# Antibody mutations at the surface of a KOW domain-containing protein

The surface covered by this antibody Fv was a patch of β-strands and flanking loops on a KOW domain-containing protein from Bacillaceae, with hydrophobic and charged side chains close together. Every structure and binding outcome here came from computation, not from experiment.

Target sequence: MEEQDKEKEIEIEKPPVEIGETVTITKGEYKGEDAKVIAVYTNSIAVELNKMQKDGTLARTVFSHKEYKLKKN

Starting Fv: VH: QVELVQSGAEVKKPGESLKISCKGSGYNFTYSFIGWVRQAPGKGLEWMGIIMPGDGETRYSPSFQGQVTISADKSISTAYLQWSSLKASDTAMYYCATDEFFGSGLSYWGQGTLVTVSS VL: DIALTQPASVSGSPGQSITISCTGTSSDIGGFGSLSWYQQHPGKAPKLMIYDVSRRSSGVSNRFSGSKSGNTASLTISGLQAEDEADYYCSSFAFRNLTLVFGGGTKLTVL

A model of the two together, with the target as the first chain:
Amino acid sequence: MEEQDKEKEIEIEKPPVEIGETVTITKGEYKGEDAKVIAVYTNSIAVELNKMQKDGTLARTVFSHKEYKLKKN
Amino acid sequence: QVELVQSGAEVKKPGESLKISCKGSGYNFTYSFIGWVRQAPGKGLEWMGIIMPGDGETRYSPSFQGQVTISADKSISTAYLQWSSLKASDTAMYYCATDEFFGSGLSYWGQGTLVTVSS
Amino acid sequence: DIALTQPASVSGSPGQSITISCTGTSSDIGGFGSLSWYQQHPGKAPKLMIYDVSRRSSGVSNRFSGSKSGNTASLTISGLQAEDEADYYCSSFAFRNLTLVFGGGTKLTVL
């Protein structure tokens, strides 16, 4: 029975973006900033922003799929 | 100032239900996950699972899948860990934790909730 | 399927350097995500010491350093002090699938 939980992975609607793509944030304190997608989840993405943290790396945060738009080249 | 404040210690009997809480403040609750960590007396740290509070998406460690329920109420910046039927082996310290930036390591830890399950 | 292996204990004398190892598979150590080290004193919550293999958390002494080679990450503590006596855990977090795991922990004794 517990095996069914792993086998019940059903096809879910395709994500709006893929890892490596650039998005523009549309809401919140990062509105208007571009970000690189580093992970895609069912309802959200994790991104790397072009904003330096105190440790000298780029900031990483999470946005729902309603909080960004794909940036076209 | 980021702070995670957990609900108080619990003394329970086997078979009882329990829901403990972790309230976050001083940061945007939806910008990263909340993780739950178990530590049985004298034992190591065990990851139980996480929740992304912005959308309610969860991931469980295989050892805890089906054993607990992780949830959140983002309107009050609170995550929950819940058992439907406690066992004596659930006796442990339970921590919630989060990172400063997504994936930057668990910089912030709650004070812990001691759960004791005995007859 | 994910496991991080640490020695159960290590010991050293004040002023020495010691290294604690954390060995996993390539998906655990070299995969997409981060590797961290935590210090825990008795009765206290864990404290993040190192993240992303080698970056020190804010306020952590430069006596603590992290590195990796192949499937093994290492935490090195130089100039060992009595207050370094604690349990140390490595941890891996994989961004792609939100998977986190802790190593079994290493008790550091300062003699």
């Amino acid at each position: 029975m517990e095996e069914q939980d792993k086998e019940k992975e059903i096809e879910i609607e395709k994500p709006p973006v893929e890892i490596g793509e650039t998005v523009t944030i549309t809401k919140g304190e990062y509105k208007g900033e571009d970000a690189k997608v580093i992970a895609v989840y069912t309802n959200s993405i994790a991104v790397e922003l072009n904003k330096m943290q105190k440790d000298g790396t780029l900031a990483r945060t999470v946005f729902s799929h309603k909080e960004y738009k794909l940036k076209k080249n | 100032q980021v702070e995670l404040v957990q609900s108080g210690a619990e003394v329970k009997k086997p078979g009882e239900s329990l829901k403990i809480s972790c309230k976050g403040s001083g940061y945007n609750f939806t910008y990263s996950f909340i993780g739950w960590v178990r530590q049985a007396p004298g034992k190591g740290l065990e990851w139980m699972g996480i929740i992304m509070p912005g959308d309610g998406e969860t991931r469980y460690s295989p050892s805890f899948q089906g054993q607990v329920t992780i949830s959140a109420d983002k309107s009050i910046s609170t995550a929950y860990l819940q058992w439907s039927s406690l066992k004596a082996s659930d006796t442990a310290m339970y921590y919630c934790a989060t990172d400063e930036f997504f994936g930057s390591g668990l910089s912030y830890w709650g004070q812990g909730t001691l759960v004791t399950v005995s007859s | 399927d994910i496991a991080l292996t640490q020695p159960a204990s290590v010991s050293g004398s004040p002023g020495q350097s010691i290294t604690i190892s954390c060995t996993g598979t390539s998906s655990d150590i070299g995969g997409f995500g981060s590797l961290s080290w935590y210090q825990q004193h008795p009765g206290k919550a864990p404290k993040l010491m190192i993240y992303d293999v080698s970056r020190r958390s804010s306020g952590v002494s430069n006596r603590f350093s992290g590195s990796k080679s192949g499937n093994t990450a290492s935490l090195t503590i130089s100039g060992l002090q009595a207050e370094d006596e604690a349990d140390y855990y490595c941890s891996s977090f994989a961004f792609r699938n939100l998977t986190l795991v802790f190593g079994g922990g290493t008790k550091l004794t300062v003699l």

Numbering ran sequentially along each chain, without an antibody scheme. Binder residues are marked VH or VL, and unmarked residues belong to the target. Each trial was built on and compared with the baseline, the best design up to that point.

## Trial 1: VH F102Y

VH F102Y was annotated as strongly affinity-reducing in the prediction. The CDR-H3 phenylalanine had nestled among Tyr41, Ala46, Arg60, Thr61 and Val62. The variant could not be placed reliably, so a poor fit for the added hydroxyl was only an inference. The baseline stood.

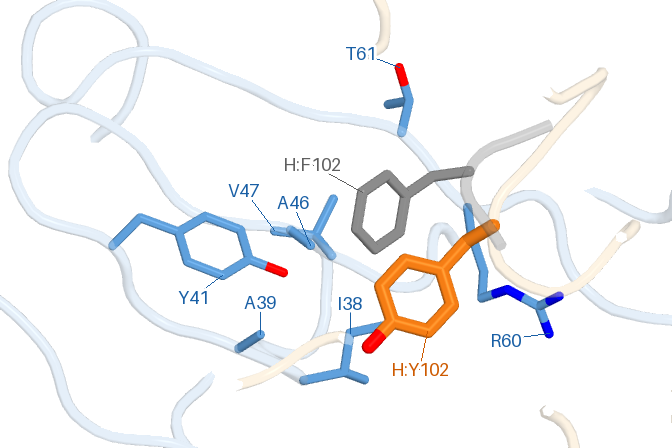
VH F102Y overlaid on the baseline pose, with the old side chain gray, the new one orange and target residues, including Tyr41, Ala46 and Arg60, blue. Here and below, any dashes link polar atoms that lie close in one sampled model; only those that persist from model to model count as bonds in the text.

## Trial 2: VL F95I

What VL F95I did to predicted binding was leave it about as it was. In CDR-L3, isoleucine preserved the Ile38 packing and the backbone hydrogen bond to Tyr41. It gave up contact with Arg60, while VL Arg96 reached Ile19. The mutation was not kept.

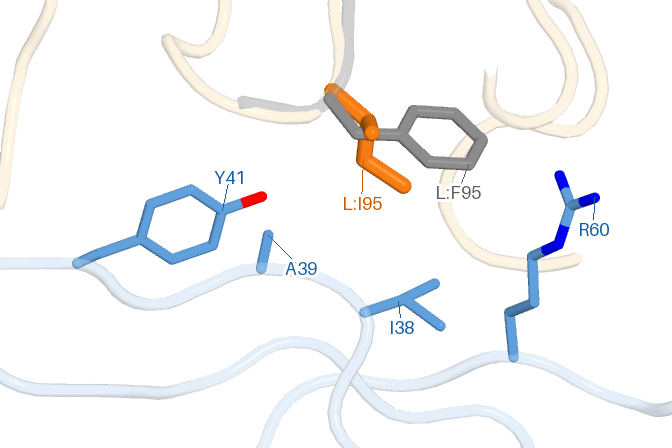
VL F95I beside target Ile38, Tyr41 and Arg60.

## Trial 3: VH Y31R and VH M52L

With VH Y31R and VH M52L, the target was expected to be held far more tightly. In CDR-H1, arginine shed the tyrosine's packing against Glu29 and Tyr30 but retained backbone hydrogen bonds to Thr61 and Val62. In CDR-H2, leucine touched Tyr41, where methionine had also reached Val62. These contacts did not explain the gain, and neither mutation could be credited alone. Both entered the baseline.

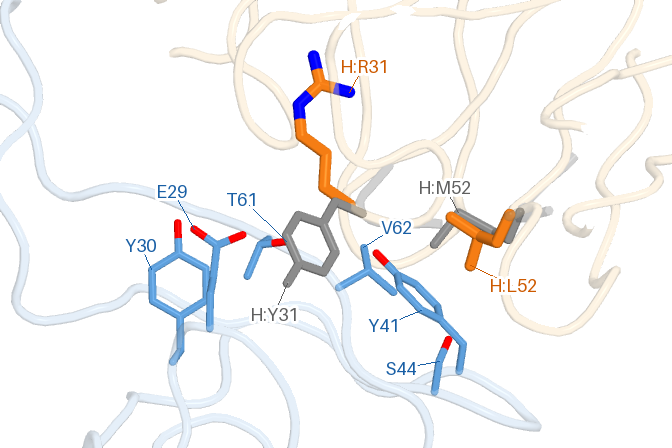
VH Y31R and VH M52L with target Glu29, Tyr30, Tyr41 and Val62.

## Trial 4: VH L52V

For VH L52V, the computed consequence for complex formation was a loss. Valine met Val62 instead of Tyr41, perhaps being too short to reach the ring. VH Arg31 gained Phe63 packing and a Glu67 salt bridge, apparently without compensating. Leucine stayed.

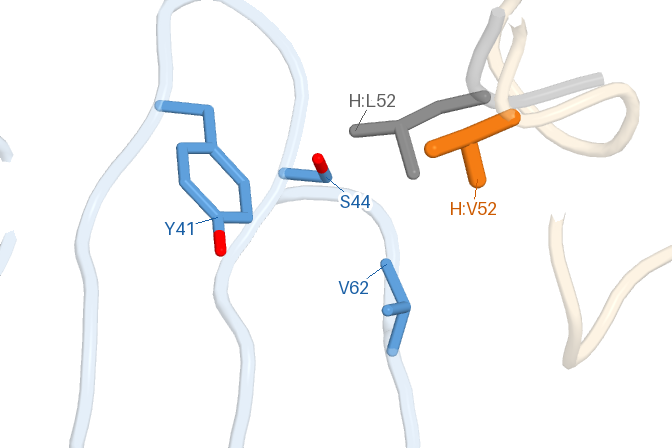
VH L52V near target Tyr41, Ser44 and Val62.

## Trial 5: VH F102Q

The computed annotation for VH F102Q was strongly affinity-reducing. Glutamine still lay along Arg60, Thr61 and Val62 but lost Tyr41, Ala46 and the backbone hydrogen bonds to Arg60. The salt bridge from VL Asp52 to Arg60 also disappeared. A flexible amide seemed a poor substitute for a ring in this largely nonpolar pocket, and it was dropped.

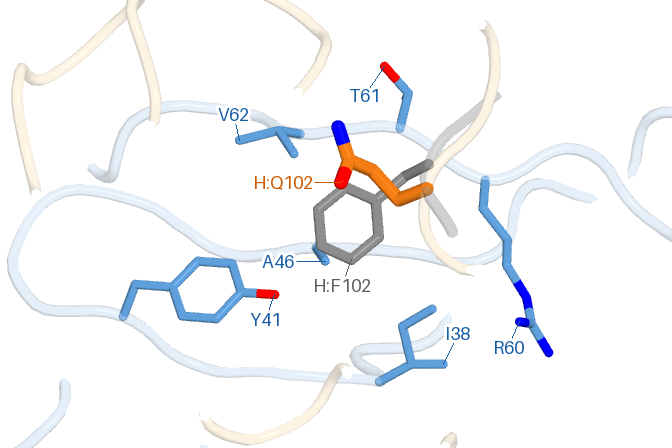
VH F102Q among target Tyr41, Ala46, Arg60 and Val62.

## Trial 6: VH T30S and VL G33Y

What VH T30S and VL G33Y did to modelled binding was weaken it. VH Thr30 had grazed Val62, whereas serine made no lasting contact, and neither did either residue at VL position 33 in CDR-L1. Elsewhere, VH Phe101 left Arg60 and VH Arg31 rearranged its bonds. The cause remained unclear, and the pair was set aside.

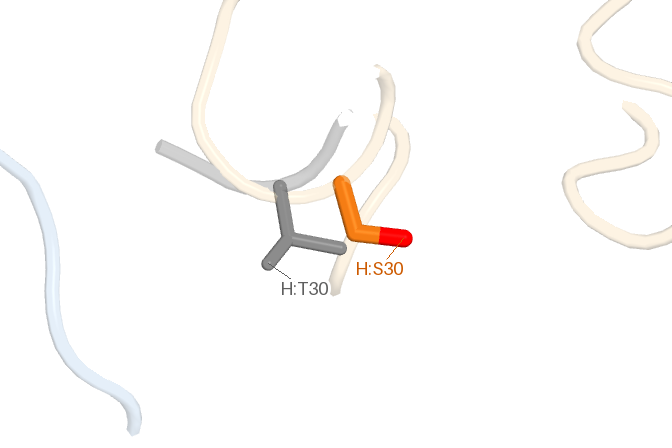
VH T30S, with no target residue near enough to be drawn.

## Trial 7: VH G103E

Had VH G103E been adopted, the target would have been held more weakly, by prediction. This CDR-H3 glutamate replaced glycine's backbone hydrogen bond to Arg60 with a salt bridge. However, Arg60 lost its bridge to VL Asp52 and a hydrogen bond from the VH Phe102 backbone, suggesting that the new charge competed with existing partners.

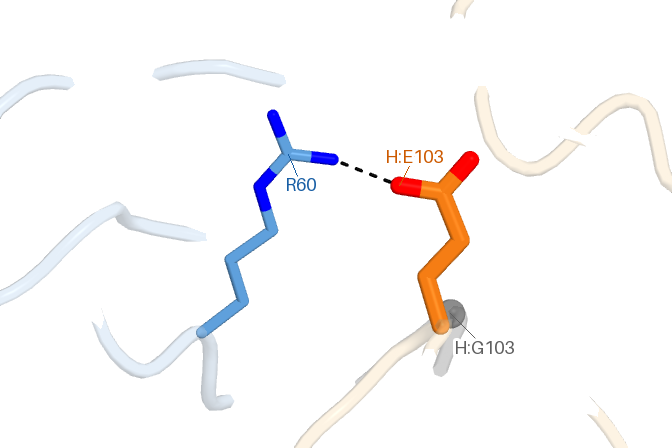
VH G103E next to target Arg60.

## Trial 8: VH S104Q

VH S104Q made no clear difference to predicted complex formation. The CDR-H3 serine had brushed Arg60, and glutamine added only glancing contact with Gln53, Asp55 and Thr57. Gains at VH Arg31 may have balanced losses around Arg60. The baseline was unchanged.

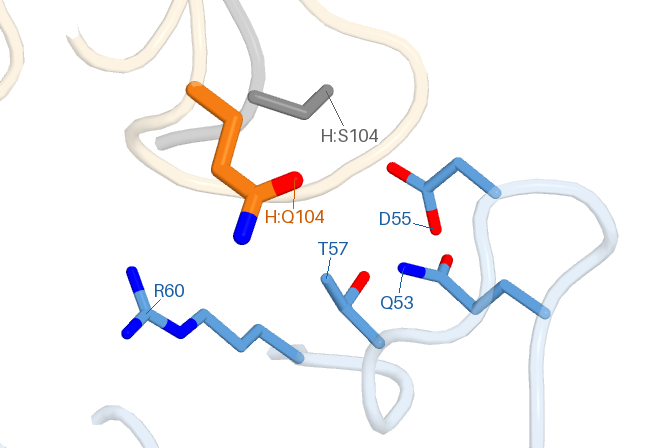
VH S104Q with target Gln53, Asp55, Thr57 and Arg60.

## Trial 9: VH L52Y and VH E57A

Together, VH L52Y and VH E57A were predicted to be strongly affinity-reducing. Leucine had rested on Tyr41, and glutamate had hydrogen-bonded to Thr42 and the Asn43 backbone. No dependable binding geometry emerged for the variant, so crowding and lost hydrogen bonds both remained possible causes. Neither mutation was kept.

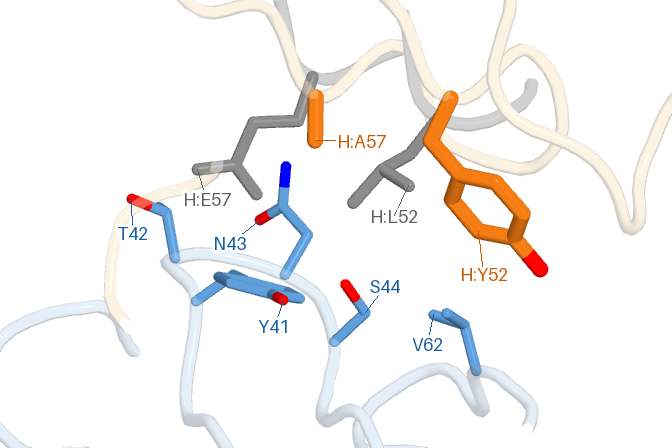
VH L52Y and VH E57A near target Tyr41, Thr42 and Asn43.

## Trial 10: VH S32F and VH F102D

What VH S32F and VH F102D did to predicted binding was weaken it sharply. VH Ser32 in CDR-H1 had only skimmed Val62, while VH Phe102 had filled the pocket beside Ala46. The new complex was too uncertain to interpret. Burying a carboxylate could have been costly, but so could the added CDR-H1 bulk. The baseline stood.

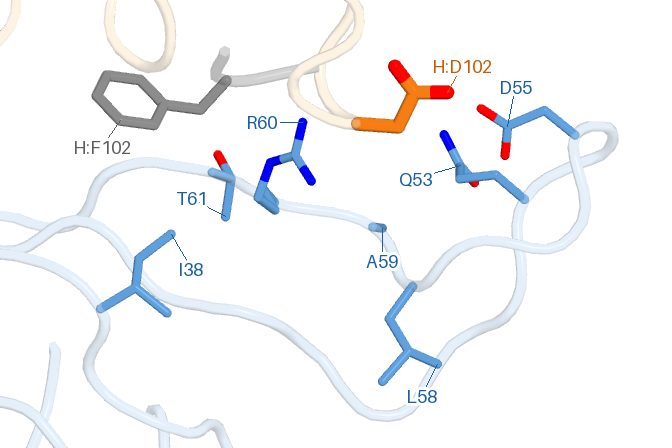
VH F102D overlaid on the baseline pose, near target Ile38, Ala59, Arg60 and Thr61.

## Trial 11: VH E57T

With VH E57T, the target was expected to be held more weakly. The CDR-H2 glutamate had bonded to the Thr42 side chain and the backbone of Thr42 and Asn43, whereas threonine scarcely reached Asn43. A short, neutral side chain probably could not replace the carboxylate on this loop, and glutamate remained.

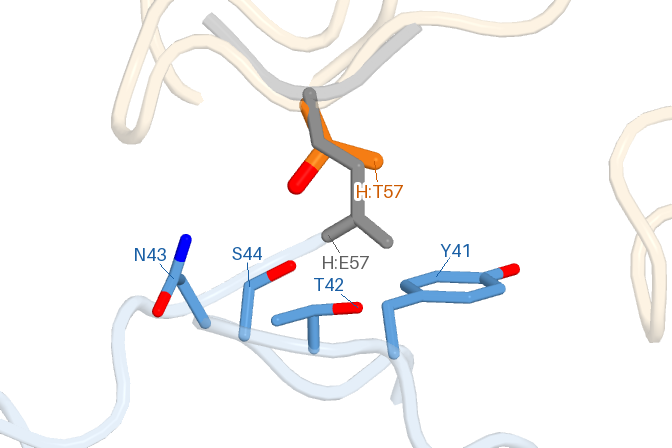
VH E57T facing target Thr42, Asn43 and Ser44.

## Trial 12: VL R55K

For VL R55K, the modelled consequence for complex formation was negligible. The CDR-L2 arginine had hydrogen-bonded to the backbone of target Asp55 and leaned on Thr57. Lysine simply lay against that aspartate, suggesting that either long, basic side chain suited this edge. Arginine was retained.

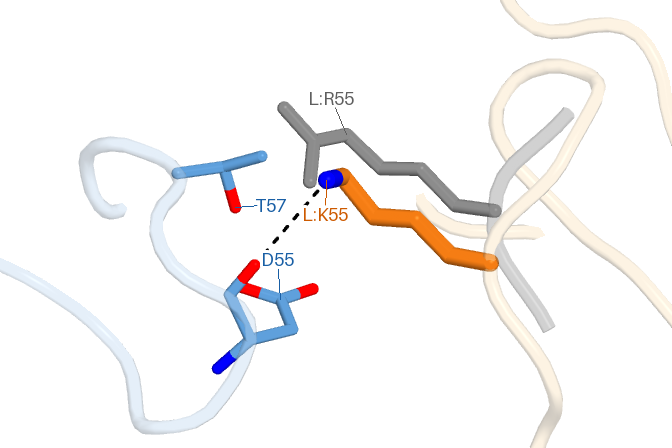
VL R55K beside target Asp55 and Thr57.

## Trial 13: VH E57D

The computed annotation for VH E57D was affinity-neutral. Aspartate still touched Thr42, but its hydrogen bonds shifted to Asn43 and Ser44, and VH Asp55 gained bonds to Asn43 and Ser64. Set against the threonine result, this implied that the carboxylate mattered more than its exact reach. The baseline kept glutamate.

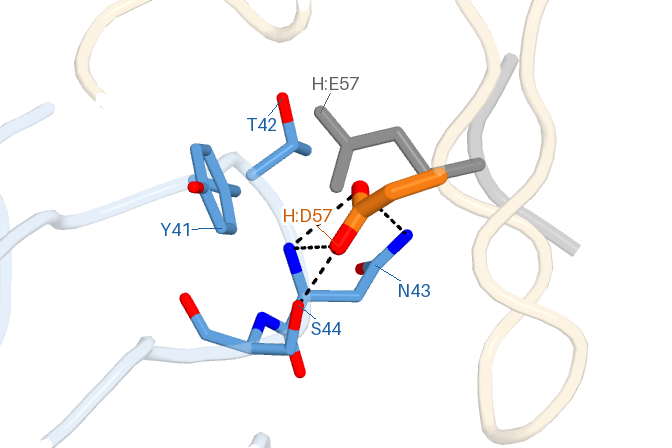
VH E57D with target Thr42, Asn43 and Ser44.

## Trial 14: VH F101M and VH F102L

What VH F101M and VH F102L did to computed binding was weaken it. In CDR-H3, methionine kept Gln53 and exchanged Arg60 for Ala59. Leucine held Ala46, Arg60 and Val62 but missed Tyr41 and Thr61. An underfilled pocket was plausible, although the mutations were not tested separately. Both were dropped.

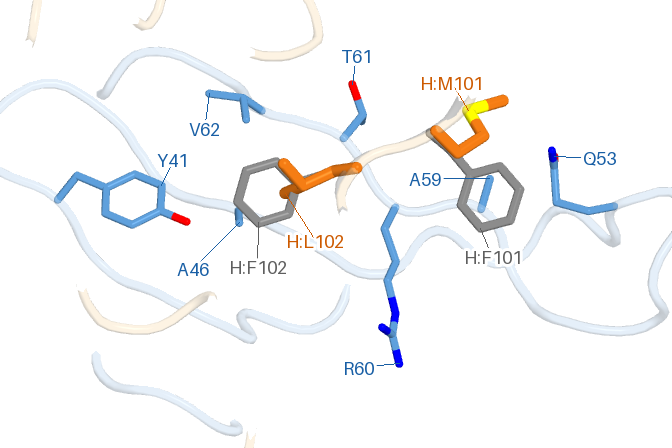
VH F101M and VH F102L among target Tyr41, Ala46, Gln53 and Arg60.

## Trial 15: VH G54I

With VH G54I, the target was expected to be held more tightly. The CDR-H2 glycine had made no persistent contact, whereas isoleucine lay across Val62, Phe63 and Ser64, probably burying unused strand surface. VH Arg31 traded its backbone hydrogen bonds for a side-chain bond to the Val62 backbone, Phe63 packing and a Glu67 salt bridge. Those new arginine contacts had also appeared in poorer variants, making the isoleucine packing the likelier cause. The mutation joined the baseline.

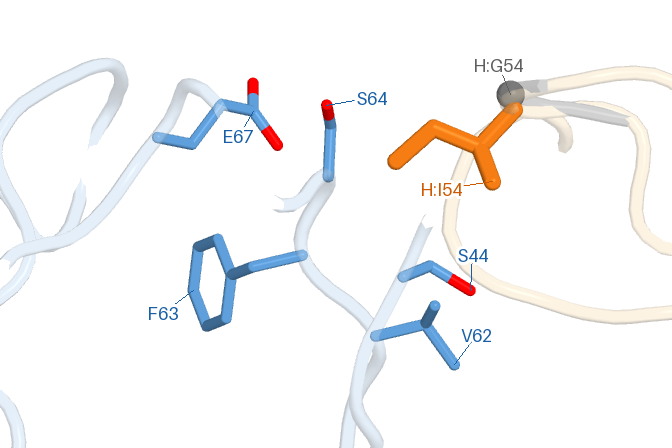
VH G54I beside target Val62, Phe63 and Ser64.

## Trial 16: VH F101N

For VH F101N, the predicted consequence for complex formation was a gain. In this baseline, phenylalanine had rested against polar Gln53 and Asp55. Asparagine instead hydrogen-bonded to the backbone of Leu58 and Arg60 and packed against Ala59 and Arg60, while VL Arg55 picked up Thr57. A small amide appeared better matched to the exposed main chain, and it was carried forward.

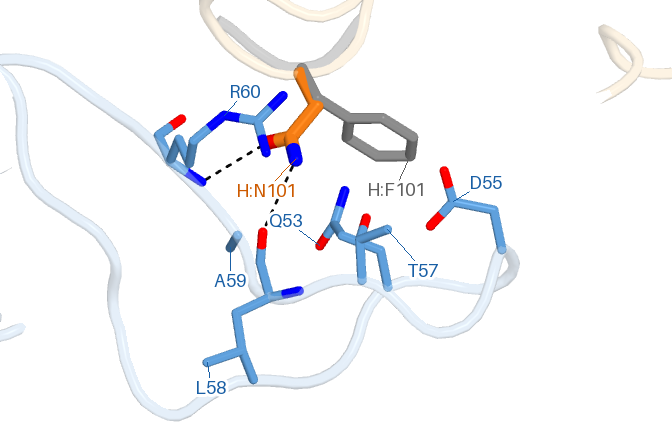
VH F101N with target Gln53, Leu58, Ala59 and Arg60.

## Trial 17: VL F95I

On the updated baseline, VL F95I was annotated as affinity-neutral in the prediction. Both side chains covered Ile38, and the backbone hydrogen bond to Tyr41 persisted, so aromaticity seemed dispensable here. Phenylalanine stayed.

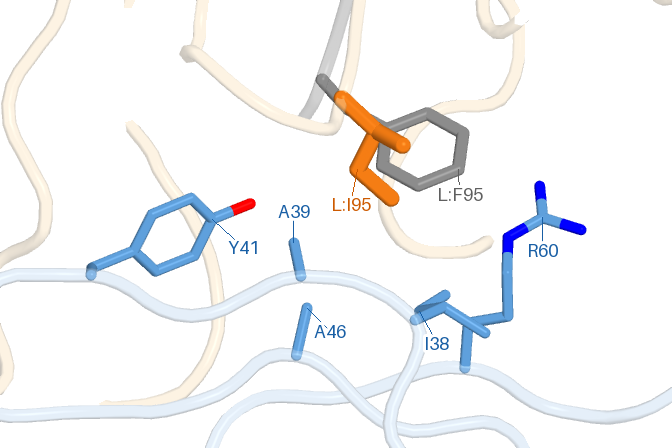
VL F95I near target Ile38, Ala39 and Tyr41.

## Trial 18: VH L52N

What VH L52N did to predicted binding was weaken it. Asparagine exchanged leucine's Tyr41 packing for a hydrogen bond to Ser44, while VH Phe33 gained contact with Tyr41 and Val62. As with valine, losing the direct hydrophobic contact with Tyr41 seemed to outweigh the additions. Leucine was kept.

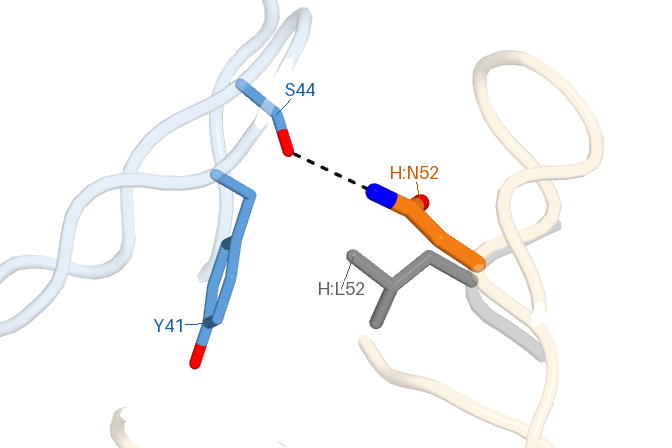
VH L52N beside target Tyr41 and Ser44.

## Final design: VH Y31R, M52L, G54I and F101N

The best design of the series came from trial 16. It was predicted to bind far better than the starting Fv, and its interface was modelled with confidence.

Final Fv: VH: QVELVQSGAEVKKPGESLKISCKGSGYNFTRSFIGWVRQAPGKGLEWMGIILPIDGETRYSPSFQGQVTISADKSISTAYLQWSSLKASDTAMYYCATDENFGSGLSYWGQGTLVTVSS VL: DIALTQPASVSGSPGQSITISCTGTSSDIGGFGSLSWYQQHPGKAPKLMIYDVSRRSSGVSNRFSGSKSGNTASLTISGLQAEDEADYYCSSFAFRNLTLVFGGGTKLTVL

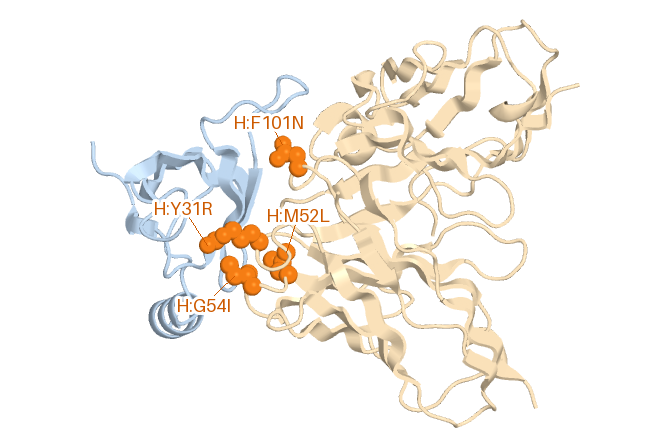
The whole final complex, with the target pale blue, the binder pale orange and side chains that differ from the start as orange spheres.

## What the target wanted from a binder

The predictions favored phenylalanine at VH 102, seated among Tyr41, Ala46, Arg60 and Val62. Every variant that replaced it fared worse, even with tyrosine. Beside it, they preferred asparagine at VH 101, bonding to the target backbone, and glycine over glutamate at VH 103.

In CDR-H2, they favored leucine at VH 52 against Tyr41, isoleucine at VH 54 over Val62 to Ser64, and either acidic residue at VH 57 for the Thr42 and Asn43 loop. Arginine at VH 31 ended up paired with Glu67, although its benefit was seen only together with VH M52L. There was more latitude at VL 95 (phenylalanine or isoleucine), VL 55 (arginine or lysine) and VH 104 (serine or glutamine).

The predictions disfavored polar groups in the VH 102 pocket, a shorter or polar side chain at VH 52, removal of the VH 57 carboxylate, and an added acid that drew Arg60 from its existing partners.